# Redesigning a minibinder against CheW

The target was CheW, a chemotaxis protein from Pseudomonadota: MSSTQSQPAGEFLTFTLGDEHYGVDILKVQEIRGYDAVTRVPDAPEYIKGVINLRGTIVPVIDLRLKLRLEARYDTFTVMIVLNVEDRVVGIVVDGVSDVVPLAQEQIRPTPGFGAAVDTRFISGIGTIDERMLILLDIETLLDSADLIGTAEVEAAA

The starting design was an 84-residue helical minibinder: SIRNELDKFEAQNQIAFSKGPEEAEKDFNKILNKMIELAKYLIGEGQIEFKKYLKELKKAKTIKEKKKVFLKIQVLFNKVRAQQ

A model of the two together, with the target as the first chain:
């Protein structure tokens, strides 16, 4: 019997990637900043955009648009959300932030099976509010991927 | 434009909170005053949301609680920018 890991109820920072809306637990958000160019990391997976120097700390940056094979345009609305859980830090690049919404437990459902064509490793569940669906990110999996990113000052992912 | 003012606000907040909890409190009133200035770009429901967040901010006792409310206000301002 496997334990279903569903996203707990709480408040979520919502944002867009392409035509879809996503959410992360706002308690895991360290800061939101405008997107700046990153330093590329050799041999990293495609969705690992690179690293930034955030006030002396090297922070890996994941561009989920690349992971989802979406167009990764960088404009004045492009935002980086810096996530921090127990001093593990990763930045995610998104098309823009939208809102902060509460989700009760009954509004959160487990990730449905999308088949082999969709990578759901980074998805912890589906939230529903009003007429909209939110794809909820698995922050721990994002952080585990970032911990594997390698540079001279950051761990590499193979 | 609201984009330029938001960029200034975000940069100032980053600097203030990067100094640590005790040093951030010295700048708290300055941050609040800038939020009130940015509120001039809010209309209708945005004004209602901002007032709700101001009540939350005044009730916040720790820097972590204040930071959470600042994030909510920052998102509100970004939402207005995106609807321009």

The site lay across several target strands and their neighbouring loops. It combined hydrophobic residues (Ile26, Val29, Ile32, Val97 and Val100) with charged ones (Glu11, Glu31, Arg33, Arg55 and Asp99). The binder met it mainly with helix 4, with helix 1 alongside.

Every structure and binding outcome here was computed, not measured. Each variant was made from the incumbent, the best design so far, and compared with it.

## Asparagine 78 to methionine

With this change in helix 4, predicted binding went up. The binder's Asn78 had packed only against the target's Val97, whereas methionine also reached Ile32 and Val79. A longer, nonpolar side chain probably suited this hydrophobic patch better. The variant became the incumbent.

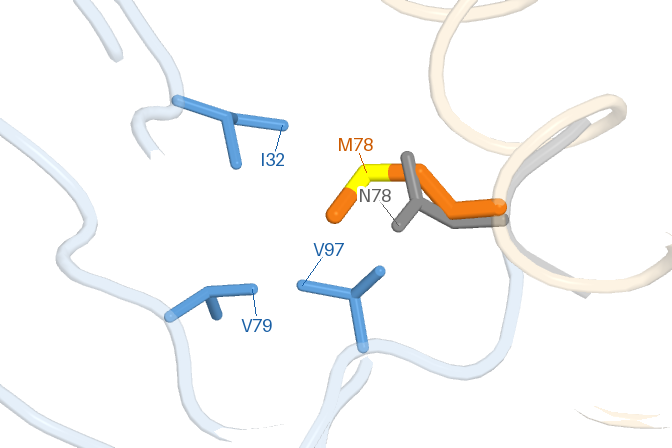
Asparagine 78 to methionine, with the old side chain in gray, the new one in orange and the target's Ile32, Val79 and Val97 in blue. Here and below, any dashes link polar atoms that lie close in one sampled model; some don't hold up in repeat predictions, and the text doesn't count them.

## Leucine 71 to isoleucine, valine 75 to tyrosine

This variant's predicted binding was far weaker than the incumbent's. In helix 4, Ile71 kept the target's Ile26 and Val29 but lost Ile32, while Tyr75 left the target's Asp99 and Val100 for Val97 and Ser98. The binder shifted on the site, perhaps to accommodate the bulky ring, and neither change was kept.

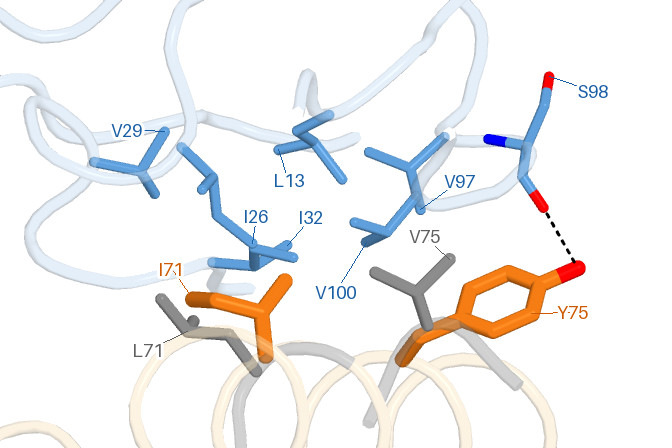
Leucine 71 to isoleucine and valine 75 to tyrosine, near the target's Ile26, Val29, Ile32, Val97, Ser98 and Val100.

## Glutamine 14 to arginine

The Arg14 variant was predicted to bind about as tightly as the incumbent, which stayed. Gln14, in helix 1, had been resting against the target's Arg33. Arginine put a like charge near that residue, apparently at little cost.

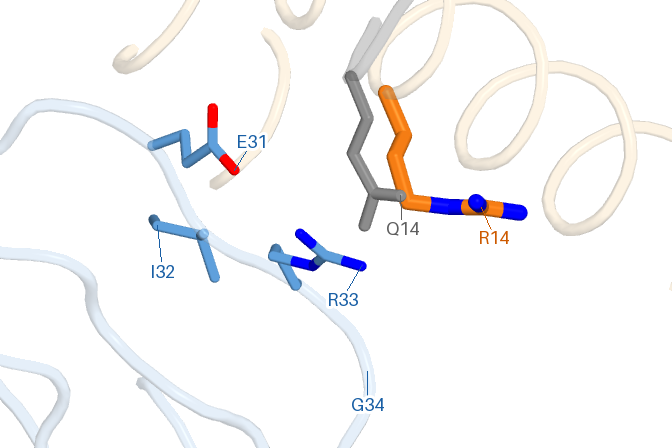
Glutamine 14 to arginine, near the target's Glu31, Ile32 and Arg33.

## Arginine 3 to histidine, glutamine 14 to glutamate, lysine 79 to isoleucine

These changes reduced predicted affinity and were dropped. The binder's Glu14 formed a salt bridge with the target's Arg55 but also sat near its like-charged Glu31. In helix 4, Ile79 gave up lysine's salt bridge to the target's Asp99, a plausible source of the loss. Binder position 3 had no steady contact either way.

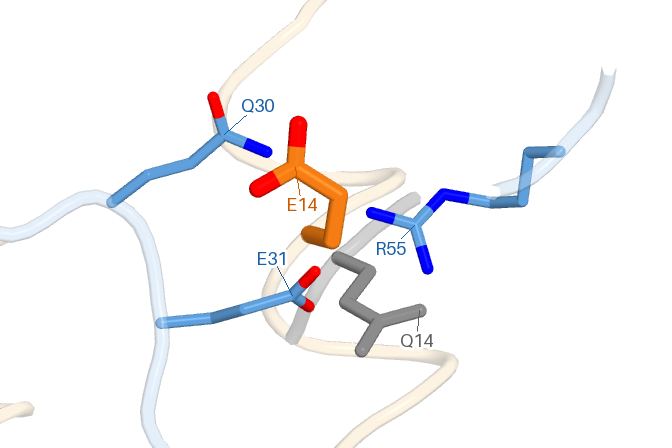
Glutamine 14 to glutamate near the target's Gln30, Glu31 and Arg55, with the old binder laid onto the new pose.

## Glutamate 10 to lysine, glutamine 14 to arginine

Relative to the incumbent, this pair left the modelled association about the same. In helix 1, Glu10 had only grazed the target's Gly34, whereas lysine packed against Ile32 and Arg33. The binder's Arg14 lay against the target's Arg55. Added packing and charge repulsion may have cancelled out, and the incumbent stood.

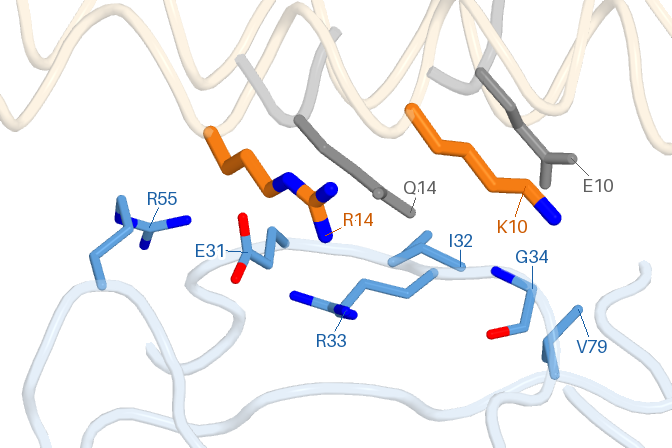
Glutamate 10 to lysine and glutamine 14 to arginine, near the target's Ile32, Arg33 and Arg55.

## Serine 18 to glutamine, lysine 72 to tryptophan, arginine 81 to leucine

When these changes were applied, predicted binding fell sharply, so none was kept. In helix 4, Trp72 still touched the target's Glu11 and Val100 but could not replace lysine's salt bridge to Glu11. Gln18, in helix 1, lost serine's contact with the target's Arg55. Binder position 81 remained at the fringe of the interface.

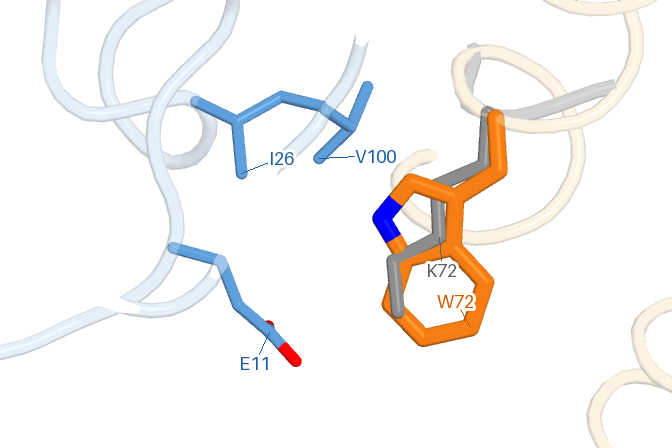
Lysine 72 to tryptophan, near the target's Glu11, Ile26 and Val100.

## Arginine 3 to methionine, lysine 79 to tyrosine

Here the computed binding was weaker, and the incumbent remained. The binder's Tyr79 lost both the packing against the target's Ser98 and Asp99 and the salt bridge to Asp99. With position 3 still making no steady contact, losing the lysine was the likelier cause.

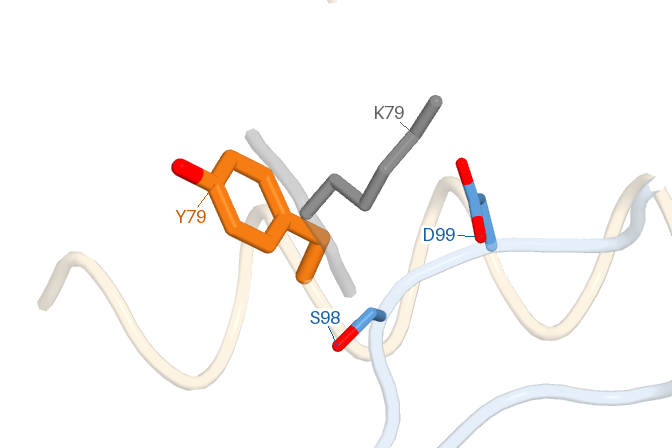
Lysine 79 to tyrosine, near the target's Ser98 and Asp99.

## Lysine 68 to arginine, leucine 71 to arginine, alanine 82 to serine

This helix 4 variant was predicted to bind far less tightly and was discarded. It had no reliable placement on the target, so its contacts could not be read. Previously, the binder's Lys68 had paired with the target's Glu11, and Ala82 had touched Phe77. Leu71 had sat against the target's Ile26, Val29 and Ile32, a setting likely to disfavor a charge.

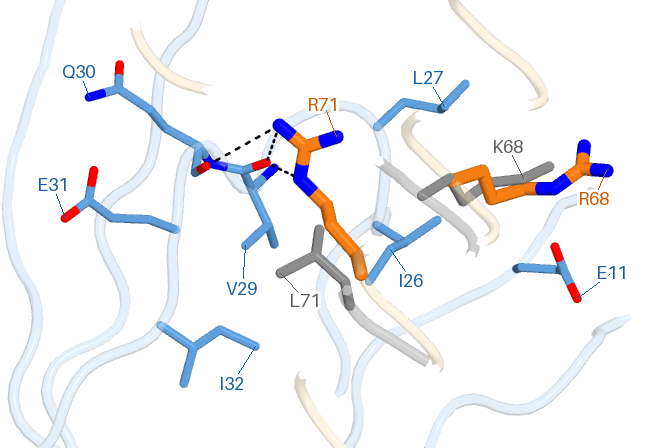
Lysine 68 to arginine and leucine 71 to arginine, near the target's Glu11, Ile26, Val29 and Ile32.

## Glutamine 14 to glutamate, valine 75 to threonine, methionine 78 to tyrosine

Together, these changes enhanced predicted affinity and gave a new incumbent. The binder's Glu14 formed a salt bridge with the target's Arg55. Thr75, close to valine in size, kept the target's Asp99 and Val100 and added Val97. Tyr78 packed against the target's Ile32 and Arg33 and hydrogen-bonded to the backbone of Gly34, as did the binder's Glu10. A ring with a polar tip plausibly suited this strand, though no single change could take the credit.

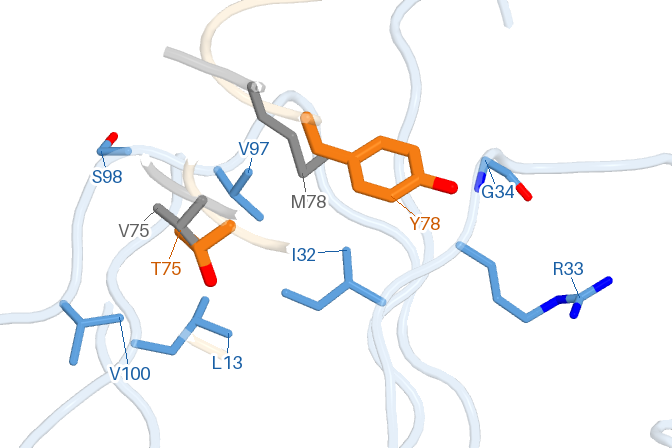
Valine 75 to threonine and methionine 78 to tyrosine, near the target's Ile32, Arg33, Gly34, Val97 and Val100.

## Isoleucine 2 to leucine, aspartate 7 to glutamate

This pair strengthened the modelled association and was carried forward. Neither helix 1 position touched the target steadily before or after, and the binder's Tyr78 lost its hydrogen bond to the target's Gly34. The contacts did not explain the gain.

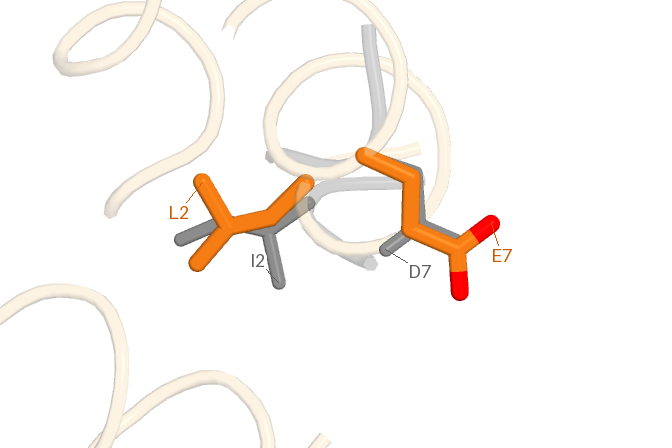
Isoleucine 2 to leucine and aspartate 7 to glutamate, with no target residue close enough to be drawn.

## Glutamate 10 to arginine, asparagine 13 to arginine, tyrosine 78 to methionine

With these changes, predicted binding dropped steeply, and the incumbent held. In helix 1, Arg10 lost the hydrogen bond to the target's Gly34 and brought positive charge up to Arg33, while Arg13 lost asparagine's contact with the target's Arg55. Met78 returned to its earlier hydrophobic patch. Two more arginines may have been a poor match for this basic part of the site.

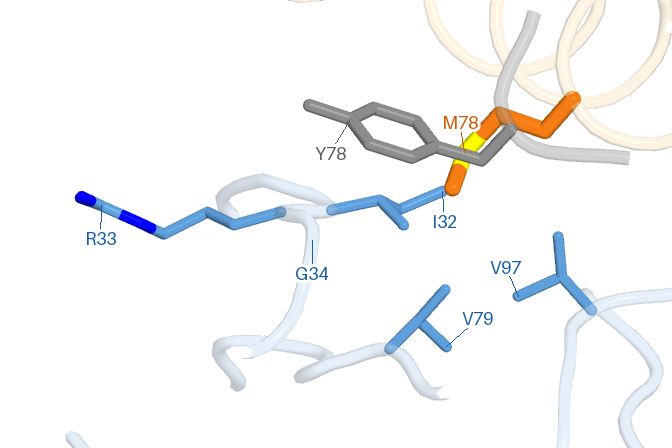
Tyrosine 78 to methionine, near the target's Ile32, Arg33, Val79 and Val97.

## Alanine 16 to threonine, leucine 71 to phenylalanine, arginine 81 to isoleucine

This variant's computed binding was much weaker, and it was set aside. The binder's Phe71 touched more of the target than leucine had, adding Gln30, Glu31 and Ile32, but more contact need not mean a better fit. Ile81 lost arginine's hydrogen bonds to the target backbone at Thr76, Phe77 and Thr78, which may have mattered more. Thr16, in helix 1, made no steady contact.

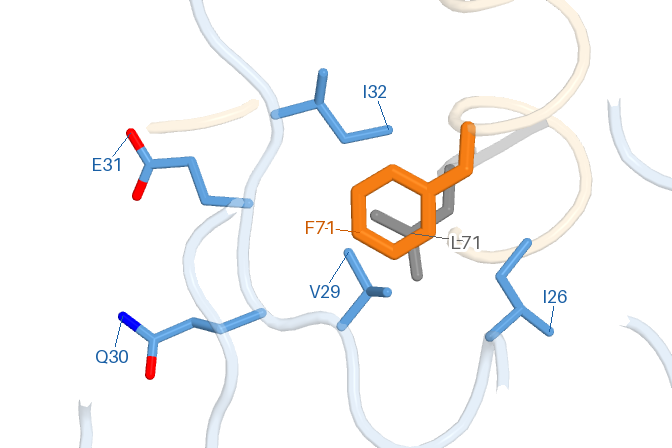
Leucine 71 to phenylalanine, near the target's Ile26, Val29, Gln30, Glu31 and Ile32.

## Lysine 72 to valine, tyrosine 78 to lysine

This variant was expected to bind far less tightly and was not kept. No dependable binding mode emerged. The changes removed the binder's Lys72 salt bridge to the target's Glu11 and the ring that had lain against the target's Ile32 and Arg33. Either loss could have contributed.

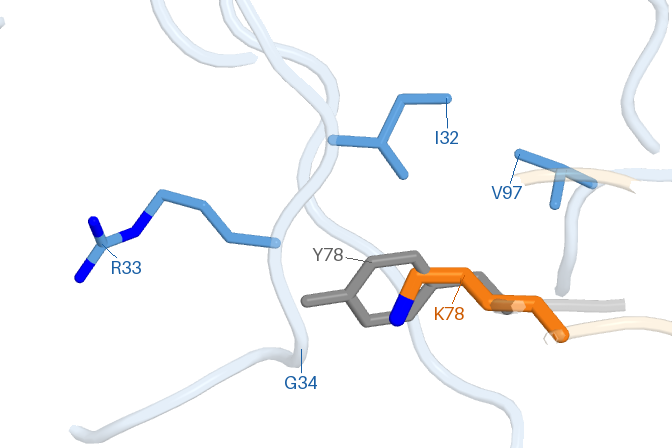
Tyrosine 78 to lysine, near the target's Ile32, Arg33, Gly34 and Val97.

## Lysine 72 to glycine, arginine 81 to phenylalanine, alanine 82 to isoleucine

These changes greatly reduced predicted affinity and were dropped. The binder's Gly72 lost the salt bridge to the target's Glu11, and glycine also tends to destabilize helices. Phe81 kept none of arginine's hydrogen bonds to the target backbone, and Ile82 only brushed the target's Phe77. Nonpolar bulk seemed a poor substitute for polar contacts here.

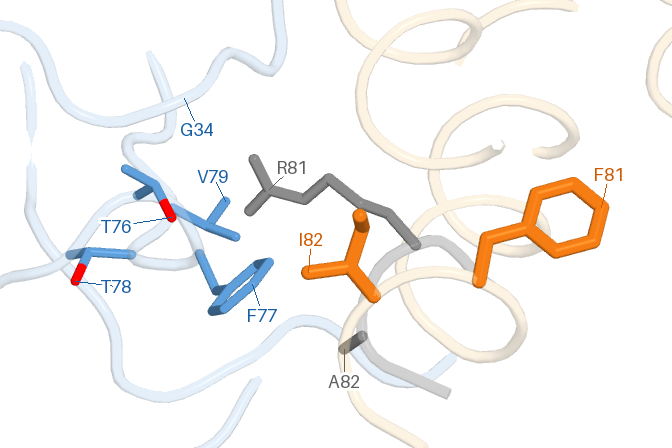
Arginine 81 to phenylalanine and alanine 82 to isoleucine, near the target's Thr76, Phe77 and Thr78.

## Glutamate 10 to valine, leucine 71 to tryptophan, tyrosine 78 to valine

Relative to the incumbent, which stayed, this set severely weakened the modelled association. The binder's position on the target became uncertain. Tryptophan may have been too large for leucine's place against the target's Ile26 and Val29, while the two valines replaced longer side chains that had reached the target's Arg33.

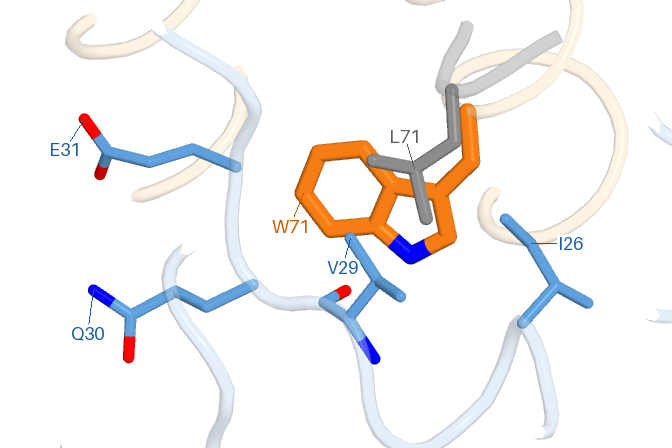
Leucine 71 to tryptophan, near the target's Ile26, Val29, Gln30 and Glu31.

## Glutamate 10 to alanine, asparagine 13 to valine, alanine 39 to glutamate

Once these changes were made, predicted binding rose, and the variant became the incumbent. The binder's Ala10 traded the target's Arg33 and Gly34 for Glu31. Val13 lost contact with the target's Arg55, and Glu39, in helix 2, made no steady contact.

The unchanged binder residue Arg3, however, now packed against the target's Gly34, hydrogen-bonded to the backbone of Tyr35 and formed a salt bridge with Asp36. A smaller residue at position 10 may have let helix 1 settle differently, though that change was not tested alone.

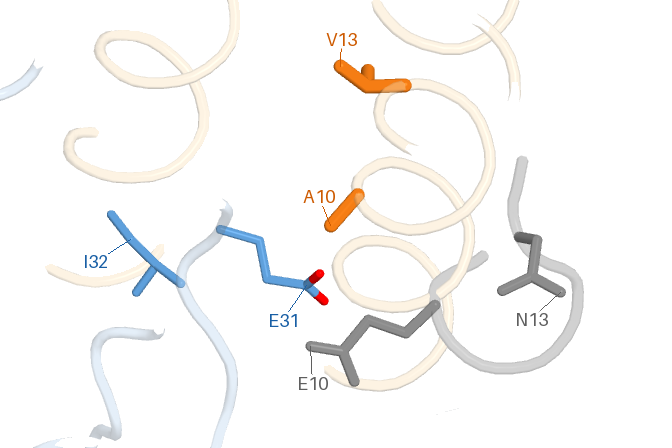
Glutamate 10 to alanine and asparagine 13 to valine near the target's Glu31 and Ile32, with the old binder laid onto the new pose.

## Arginine 3 to asparagine, alanine 10 to lysine, lysine 79 to glutamine

This variant's predicted binding was far weaker, and it was not adopted. The binder's Asn3 lost all of arginine's contacts, and Gln79 lost the salt bridge to the target's Asp99. Lys10 put a like charge near the target's Arg33, whose salt bridge with the binder's Glu7 also disappeared. The lost charge pairs probably added up.

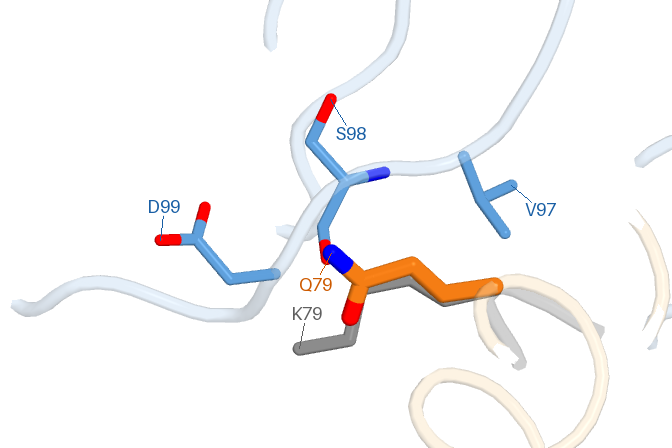
Lysine 79 to glutamine, near the target's Val97, Ser98 and Asp99.

## The final design

The best design carried Leu2, Glu7, Ala10, Val13, Glu14, Glu39, Thr75 and Tyr78. It was predicted to bind far better than the start, with a confidently modelled interface.

Its sequence was: SLRNELEKFAAQVEIAFSKGPEEAEKDFNKILNKMIELEKYLIGEGQIEFKKYLKELKKAKTIKEKKKVFLKIQTLFYKVRAQQ

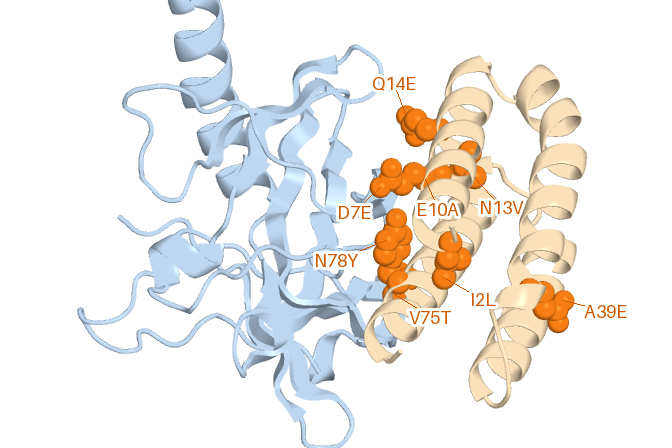
The final complex, with the target in pale blue, the binder in pale orange and side chains that differ from the start as orange spheres.

## What CheW wants from a binder

The predictions favored a closely fitted core on binder helix 4: Leu71 against the target's Ile26 and Val29, a compact residue such as Thr75 against Val97 and Val100, and Tyr78 along Ile32 and Arg33. Methionine alone had also improved on asparagine at 78.

Around that core, they favored complementary charges. The binder's Lys68 and Lys72 paired with the target's Glu11, and Lys79 with Asp99, while Arg81 hydrogen-bonded to the backbone of the target's Thr76. On helix 1, Arg3 paired with the target's Asp36 and Glu7 with Arg33, and a small Ala10 sat against Glu31. Position 14 seemed more tolerant.

The predictions argued against replacing the binder's Leu71, Lys72, Lys79 or Arg81, or putting a bulky ring at 75. Extra positive charge facing the target's Arg33 and Arg55 was neutral at best. Most of these changes were tested in combination, so the overall pattern is firmer than the verdict on any one residue.